# A nanobody against a Bacteroidota acetyltransferase

The target is a GNAT-family acetyltransferase from Bacteroidota, or possibly one domain of it.

Target sequence: MKIDICNKEDIKAIVDGLNAYNLEKVSALSSIWTPLEFNIKNNNDVVVGGVLAGINYWNGLEIKILWVEENYRQQGFGSALLSHLEHEAKI

Starting nanobody: EVQLVESGGGLVQPGGSLRLSCAASGSLSDFFYMAWYRQAPGKGRELVAGIYSDGRTEYADSVKGRFTISRDNAKNTLYLQMNSLRPEDTAVYYCAFLKDPPGTRTILLYWGQGTLVTVSS

Structure prediction before any mutation:
């Protein structure tokens, strides 16, 4: 009789199987990280900002980076962008 | 491409009223946010009023109760009704629209060229 030592791939398969079983038994949200990433461009096709965000496991919006060119900062665009991203996250 | 044209500015006495218009070359339903900004001489540009696609509005504290933002989707026009005008309301007023075109990773920000409002006795 030969007893083999589990390798990394065997351990991952066991953990993945347990996670799949648990998700089936607990009606958990199946959400995985869903990227929401865009550039912001003005009338002249110039990039003036960008968003690096996503929808997490809890179906919540996480903003990693929201960058706006200095001349556009503190002009209320942050709230409008946040509201729009929250709407996109509910799709 | 969307073009925005402001109109309705002018000279008015303190306590007076003006209505600004921002005519868009495209449908207003394409934008998730539409707003009025102003810039006084030597000052930075500031938000005056904004309206979201769902109809929610927001106002700068300095204009609450005096200004009203509205839209007419049939005319593709955004409005700013300005009442009880004060000398500190003197500025160039700009409209700005935000659009998220389907199937792209780019949010588009459109600005008008501005209309001057002068409040002076």
């Amino acid at each position: 009789m030969k007893i083999d030592i589990c390798n990394k791939e065997d351990i991952k398969a066991i953990v993945d199987g347990l996670n799949a079983y648990n998700l089936e038994k607990v009606s958990a949200l199946s959400s995985i990280w869903t990227p929401l990433e865009f550039n912001i461009k003005n009338n002249n096709d110039v990039v003036v900002g960008g968003v690096l965000a996503g929808i997490n496991y809890w179906n919540g919006l996480e903003i990693k980076i929201l960058w706006v060119e200095e001349n556009y900062r503190q002009q209320g665009f942050g709230s409008a962008l946040l509201s729009h991203l929250e709407h996109e996250a509910k799709i | 491409e969307v073009q925005l044209v402001e109109s309705g500015g002018g000279l008015v006495q303190p306590g007076g009223s003006l209505r600004l218009s921002c005519a868009a070359s495209g449908s207003l339903s394409d934008f998730f946010y539409m707003a009025w900004y102003r810039q006084a001489p030597g000052k930075g540009r500031e938000l005056v009023a904004g309206i979201y696609s769902d109809g929610r509005t927001e106002y700068a504290d300095s204009v609450k109760g005096r200004f009203t933002i509205s839209r007419d989707n049939a005319k593709n026009t955004l409005y700013l009704q300005m009442n009880s005008l004060r000398p500190e309301d003197t500025a160039v007023y700009y409209c700005a629209f935000l659009k998220d075109p389907p199937g792209t990773r780019t949010i588009l920000l459109y600005w008008g060229q501005g209309t001057l409002v002068t409040v002076s006795s």

The site combines a strand (target L36 to K41), a helix (target F77 to E88) and nearby loops. The nanobody's CDR3 pairs with the strand, backbone to backbone, while CDR1 and CDR2 face the helix.

All structures and binding effects here are computed, and none has been tested experimentally. Numbering runs sequentially along each chain, without an antibody scheme. Every swap is in the nanobody, and each mutant is compared with the template, the best design so far.

## CDR3 along the strand, CDR1 against the helix

Problem: What happens with Y33->Q/L109->I?

Solution: The mutant is a much poorer predicted binder. In the template, Y33 rests against target A80, while L109 meets target Y72 and F77 and makes backbone hydrogen bonds to target K41 and N43. Glutamine is more polar and isoleucine branches nearer the backbone, so either could disturb the fit. The mutant cannot be placed reliably, leaving its contacts unknown.

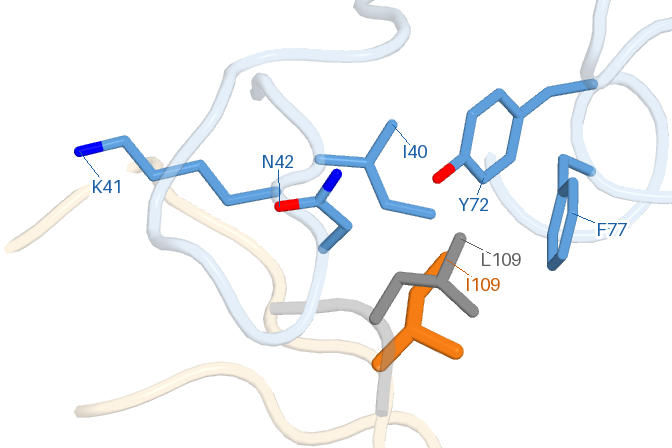
L109->I near target I40, Y72 and F77, with the old side chain gray, the new one orange and the target blue. Only one of the repeated predictions is pictured each time, with dashes for its possible hydrogen bonds; a bond that most other predictions lack is treated as absent in the text.

Problem: How do the conservative CDR3 swaps R105->K/L108->I fare?

Solution: They are expected to hurt. R105 pairs with target N39 through the backbone, and L108 only grazes target K41. Lysine and isoleucine could preserve both contacts, yet no dependable binding arrangement emerges. The contacts leave this loss unexplained.

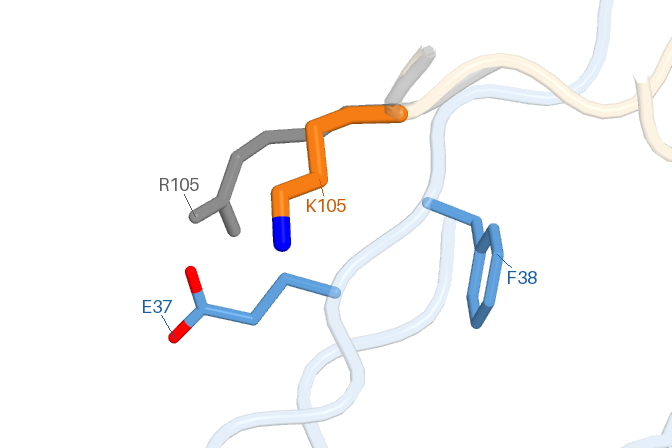
R105->K beside target E37 and F38.

Problem: What follows from L98->P/I107->K?

Solution: A far poorer predicted binder results, with no trustworthy placement. In CDR3, L98 covers target F77, and I107 nestles among target F38, I40 and L81 while its backbone bonds to target N39 and K41. Lysine would bring charge into this greasy patch, and proline could distort the base of the loop.

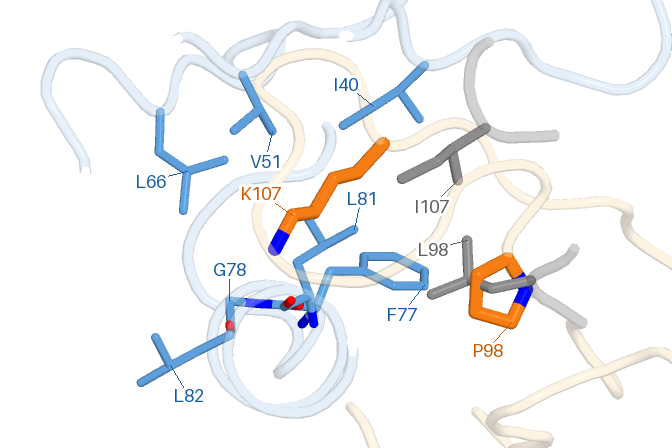
I107->K/L98->P overlaid on the template's pose, near target I40, F77 and L81.

Problem: Does F32->Y/R105->S help or hurt?

Solution: It is expected to hurt, and its position on the target is uncertain. F32 of CDR1 leans on target H84, where tyrosine would add a hydroxyl to accommodate. Serine could keep the backbone pairing with target N39 but gives up arginine's reach and charge. We cannot separate the two effects.

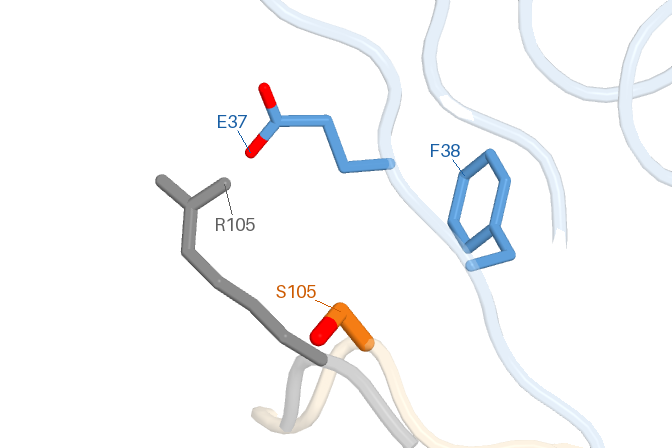
R105->S beside target E37 and F38.

Problem: What about F32->P/I107->E?

Solution: This pair is expected to hurt badly, and no credible complex is found. Proline removes the ring that meets target H84, while glutamate would put an acid against target F38, I40 and L81. Both charges at position 107 now accompany large losses, suggesting that this pocket favors a nonpolar occupant.

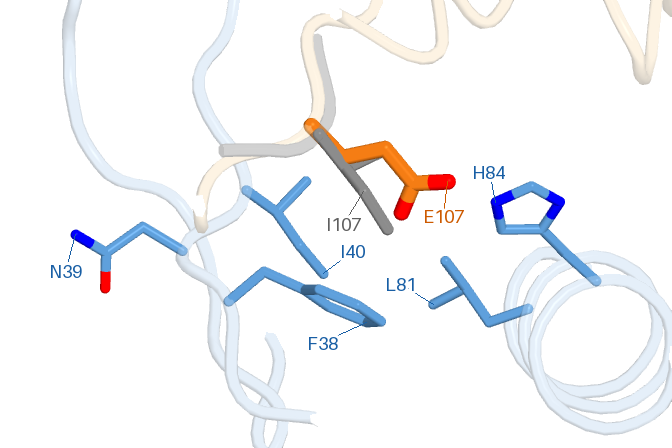
I107->E overlaid on the template's pose, among target F38, I40 and L81.

Problem: Where does F32->V/L98->R leave us?

Solution: With a much poorer predicted binder, whose contacts cannot be established. Valine offers target H84 a smaller surface, and arginine replaces the leucine over target F77. Burying that charge is a plausible cost, although the pair gives no separate verdict on valine.

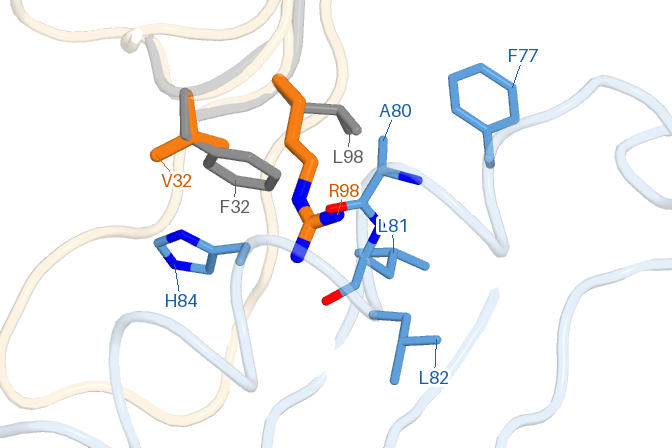
L98->R/F32->V overlaid on the template's pose, near target F77, A80 and H84.

## The helix face and the neighboring hydrophobic patch

Problem: How does F32->H/R56->N/L109->F compare?

Solution: It is a poorer predicted binder and lacks a reliable placement. Histidine makes the ring facing target H84 more polar, asparagine may fall short of the hydrogen bond from CDR2's R56 to target S83, and phenylalanine may crowd target Y72 and F77. Any of these could contribute.

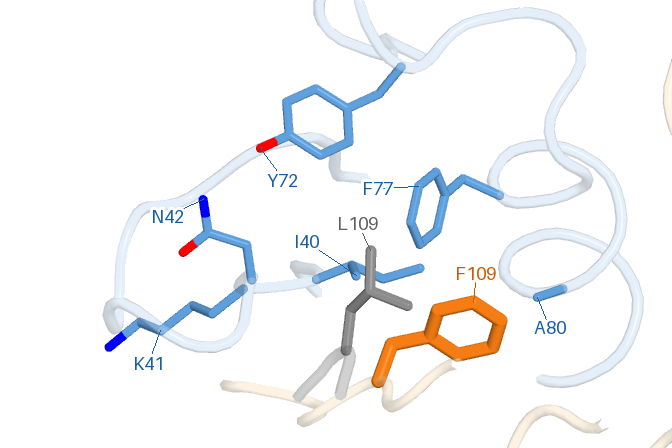
L109->F near target I40, Y72 and F77.

Problem: What if we exchange one hydrocarbon for another, with L98->V/I107->L?

Solution: The exchange is expected to hurt, and the arrangement again becomes uncertain. Valine has less reach toward target F77, and leucine presents different branching to target F38, I40 and L81. Shape therefore seems to matter alongside hydrophobicity.

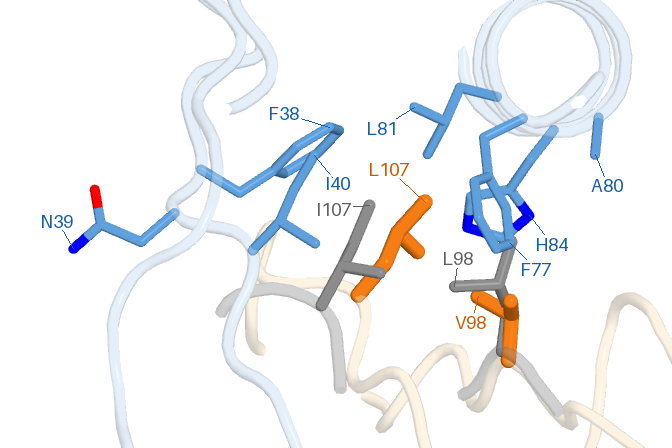
I107->L/L98->V overlaid on the template's pose, near target F38, I40, F77 and L81.

Problem: What does Y52->H/D100->F do?

Solution: It gives a poorer predicted binder with no convincing position. Y52 of CDR2 lies across target A80 and S83, which histidine may cover less well. D100 of CDR3 hydrogen-bonds to target H84 but sits near the like charge of target E88. Phenylalanine removes both the bond and the repulsion, so its own effect is unclear.

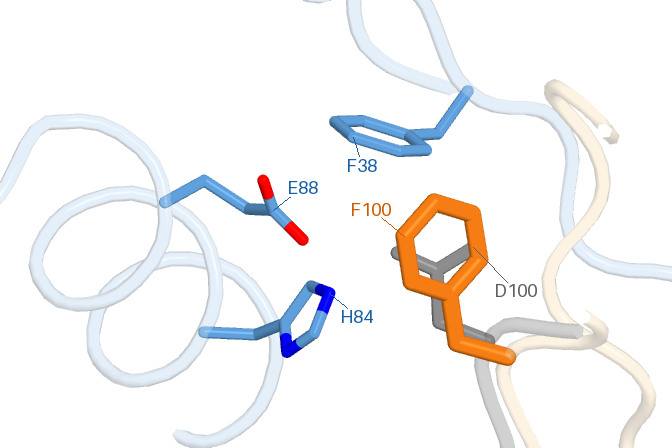
D100->F near target F38, H84 and E88.

Problem: How do three CDR3 swaps, L98->K/R105->K/Y110->Q, play out?

Solution: They are expected to hurt severely, with no dependable model of the complex. Glutamine removes the ring touching target N43, and R105->K repeats an earlier swap at the strand. Lysine at 98, like arginine before it, would set a charge against target F77, making it a reasonable suspect.

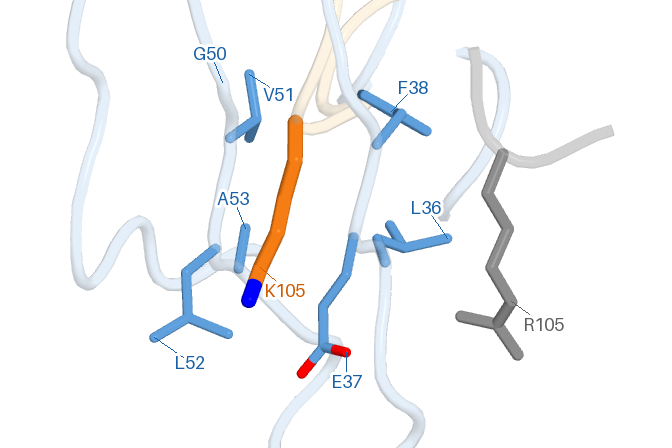
R105->K overlaid on the template's pose, near target L36, E37 and F38.

Problem: What comes of combining F32->Y/L109->I?

Solution: The combination is a far poorer predicted binder, its placement unresolved. It alters the contacts with target H84 and with target Y72 and F77. Both mutants carrying I109 suffer large losses, hinting that early branching fits badly there, though neither isolates the swap.

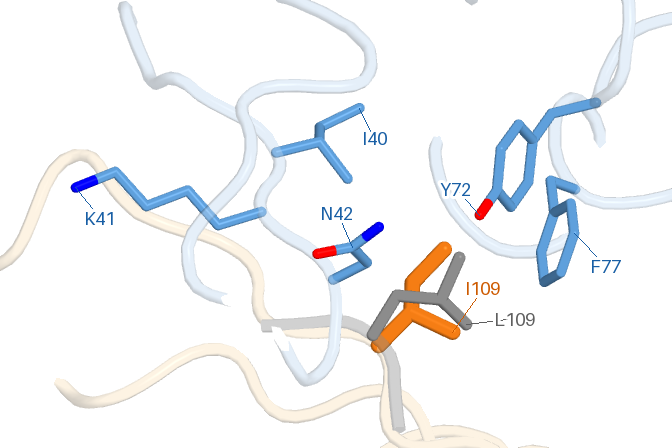
L109->I overlaid on the template's pose, near target I40, Y72 and F77.

## CDR1 and CDR2 across the helix

Problem: What is the effect of F32->P/Y33->A/Y52->F?

Solution: The swaps are expected to hurt greatly, and the nanobody finds no reliable seat. CDR1 loses the rings facing target H84 and A80, while Y52 loses its hydroxyl near target S83. Reduced coverage of the helix, or a loop bent by proline, could explain this.

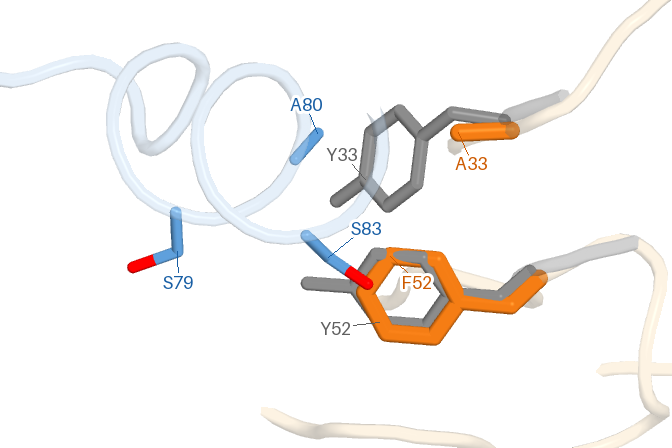
Y52->F/Y33->A overlaid on the template's pose, near target S79, A80 and S83.

Problem: And Y52->F/R56->G/T106->A?

Solution: This is a poorer predicted binder, again without assignable contacts. Glycine cannot make R56's hydrogen bond to target S83, alanine shortens the CDR3 side chain resting on target K41, and position 52 loses its hydroxyl. Several small losses may add up.

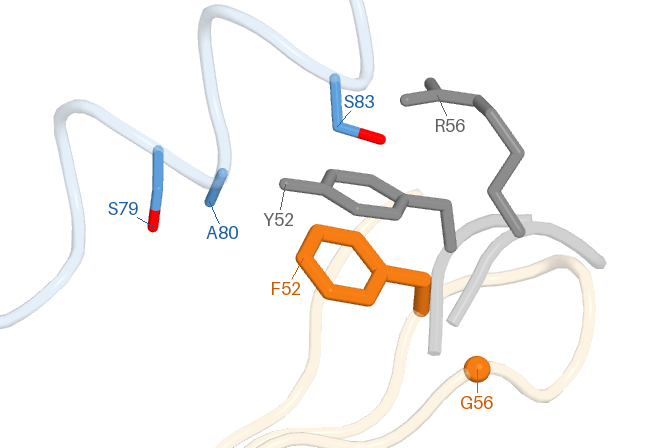
Y52->F/R56->G near target S79, A80 and S83.

Problem: What do we get from Y33->M/S53->R/L108->Y?

Solution: We get a much better predicted binder, which becomes the template. Yet M33 only brushes target A80, R53 in CDR2 has no consistent partner, and Y108 grazes target K41 as leucine did.

The changes lie mostly elsewhere. F32 gains target A80, and framework R45 hydrogen-bonds to target Q75. I107 gains target H84 while losing target F38 and L81, and Y52 leaves target A80. Flexible methionine may let the nanobody settle differently, but the contacts do not explain so large a gain or single out one swap.

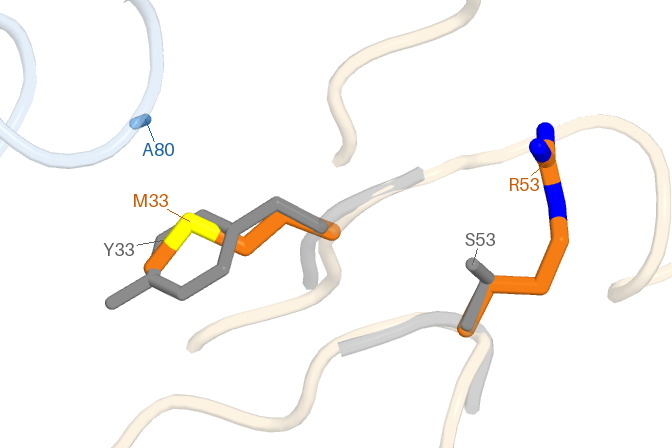
Y33->M/S53->R with target A80.

## CDR3 between strand and helix

Problem: On this template, what does F32->V/D100->F do?

Solution: It is expected to help, and both swaps are carried forward. V32 keeps the contacts with target A80 and H84. F100 gives up a hydrogen bond but lies against target F38 and H84, plausibly gaining nonpolar contact while relieving repulsion from target E88. M33 now settles against target G76 and A80, and Y52 shifts from target S83 to S79.

Each swap appeared earlier in a losing mutant, with different partners and a different template. A combination's result is thus no verdict on each member.

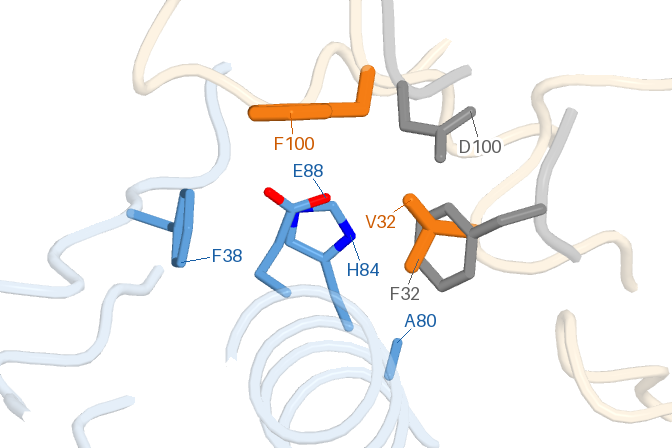
D100->F/F32->V near target F38, A80, H84 and E88.

Problem: How does R56->L/I107->M change things?

Solution: The mutant is a far poorer predicted binder, so the template stays. L56 loses arginine's light contact with target S83 and E86. M107 keeps the backbone pairing and adds target F38 and L81 to its neighbors, but L98 loses target F77, which M33 now touches. The longer side chain may displace the surrounding packing, or the lost positive charge near target E86 may matter. Extra contacts at one position need not improve the whole.

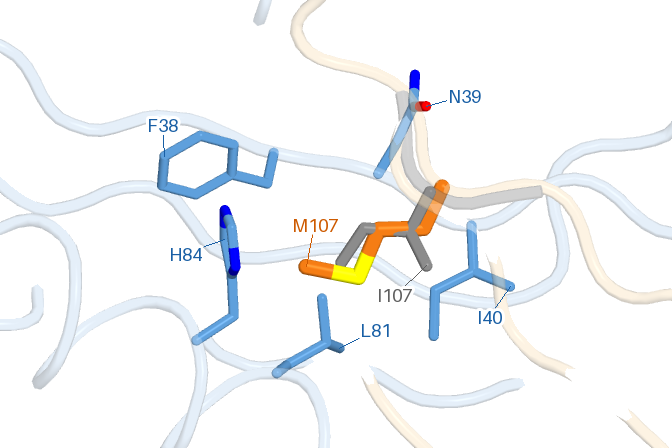
I107->M among target F38, I40, L81 and H84.

Problem: What should we expect from L98->F/P101->E?

Solution: A better predicted binder, and both swaps are kept. F98 retains leucine's contacts with target I40 and F77 and also reaches target A80, suggesting that a larger nonpolar group fills this space well. E101, like the proline, has no steady target contact, though it could alter the shape of CDR3.

Meanwhile, R105 moves its salt bridge from target E37 to E88 and hydrogen-bonds to the backbone of target E37. Y52 gains a hydrogen bond to target S79 but leaves target A80, and R53 loses one to target H87. Neither swap can take sole credit.

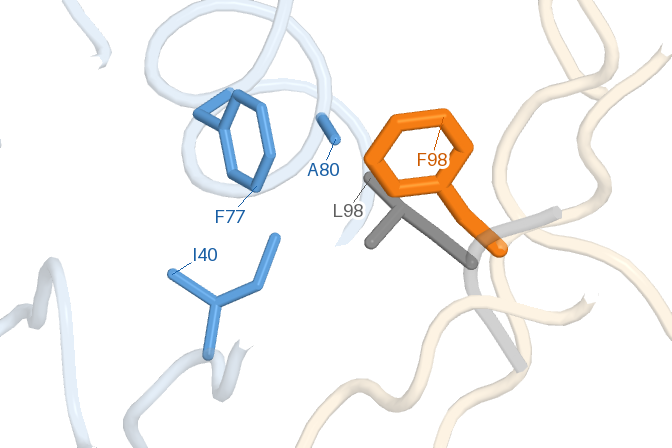
L98->F beside target I40, F77 and A80.

## The whole interface

The best design carries F32->V/Y33->M/S53->R/L98->F/D100->F/P101->E/L108->Y. It is a far better predicted binder than the start, with a confidently modeled interface.

Final nanobody: EVQLVESGGGLVQPGGSLRLSCAASGSLSDFVMMAWYRQAPGKGRELVAGIYRDGRTEYADSVKGRFTISRDNAKNTLYLQMNSLRPEDTAVYYCAFFKFEPGTRTIYLYWGQGTLVTVSS

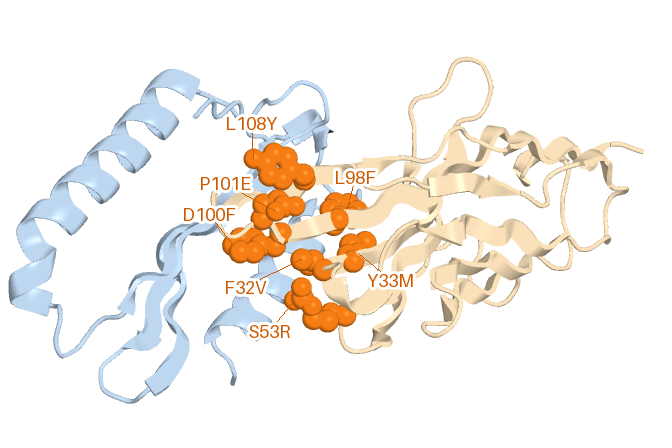
The final complex, with the target pale blue, the nanobody pale orange and side chains that differ from the start as orange spheres.

What does this target want? The predictions favor a CDR3 that pairs through its backbone with target N39 and K41 and covers the hydrophobic patch of target F38, I40, F77 and L81. In the nanobody, that means aromatic rings at 98 and 100, isoleucine at 107 and leucine at 109.

Along the helix, they favor nonpolar V32 and M33 over target A80, with Y52 offering a hydroxyl to target S79. At the rim, nanobody R56 and R105 form salt bridges with target E86 and E88, while framework Y37 and W111 hydrogen-bond to target Q75 and N43.

They disfavor charges at nanobody positions 98 and 107, proline at 32 or 98, and even conservative replacements of I107 or L109. Since every mutant combines swaps, these preferences remain inferences, best supported where several mutants agree.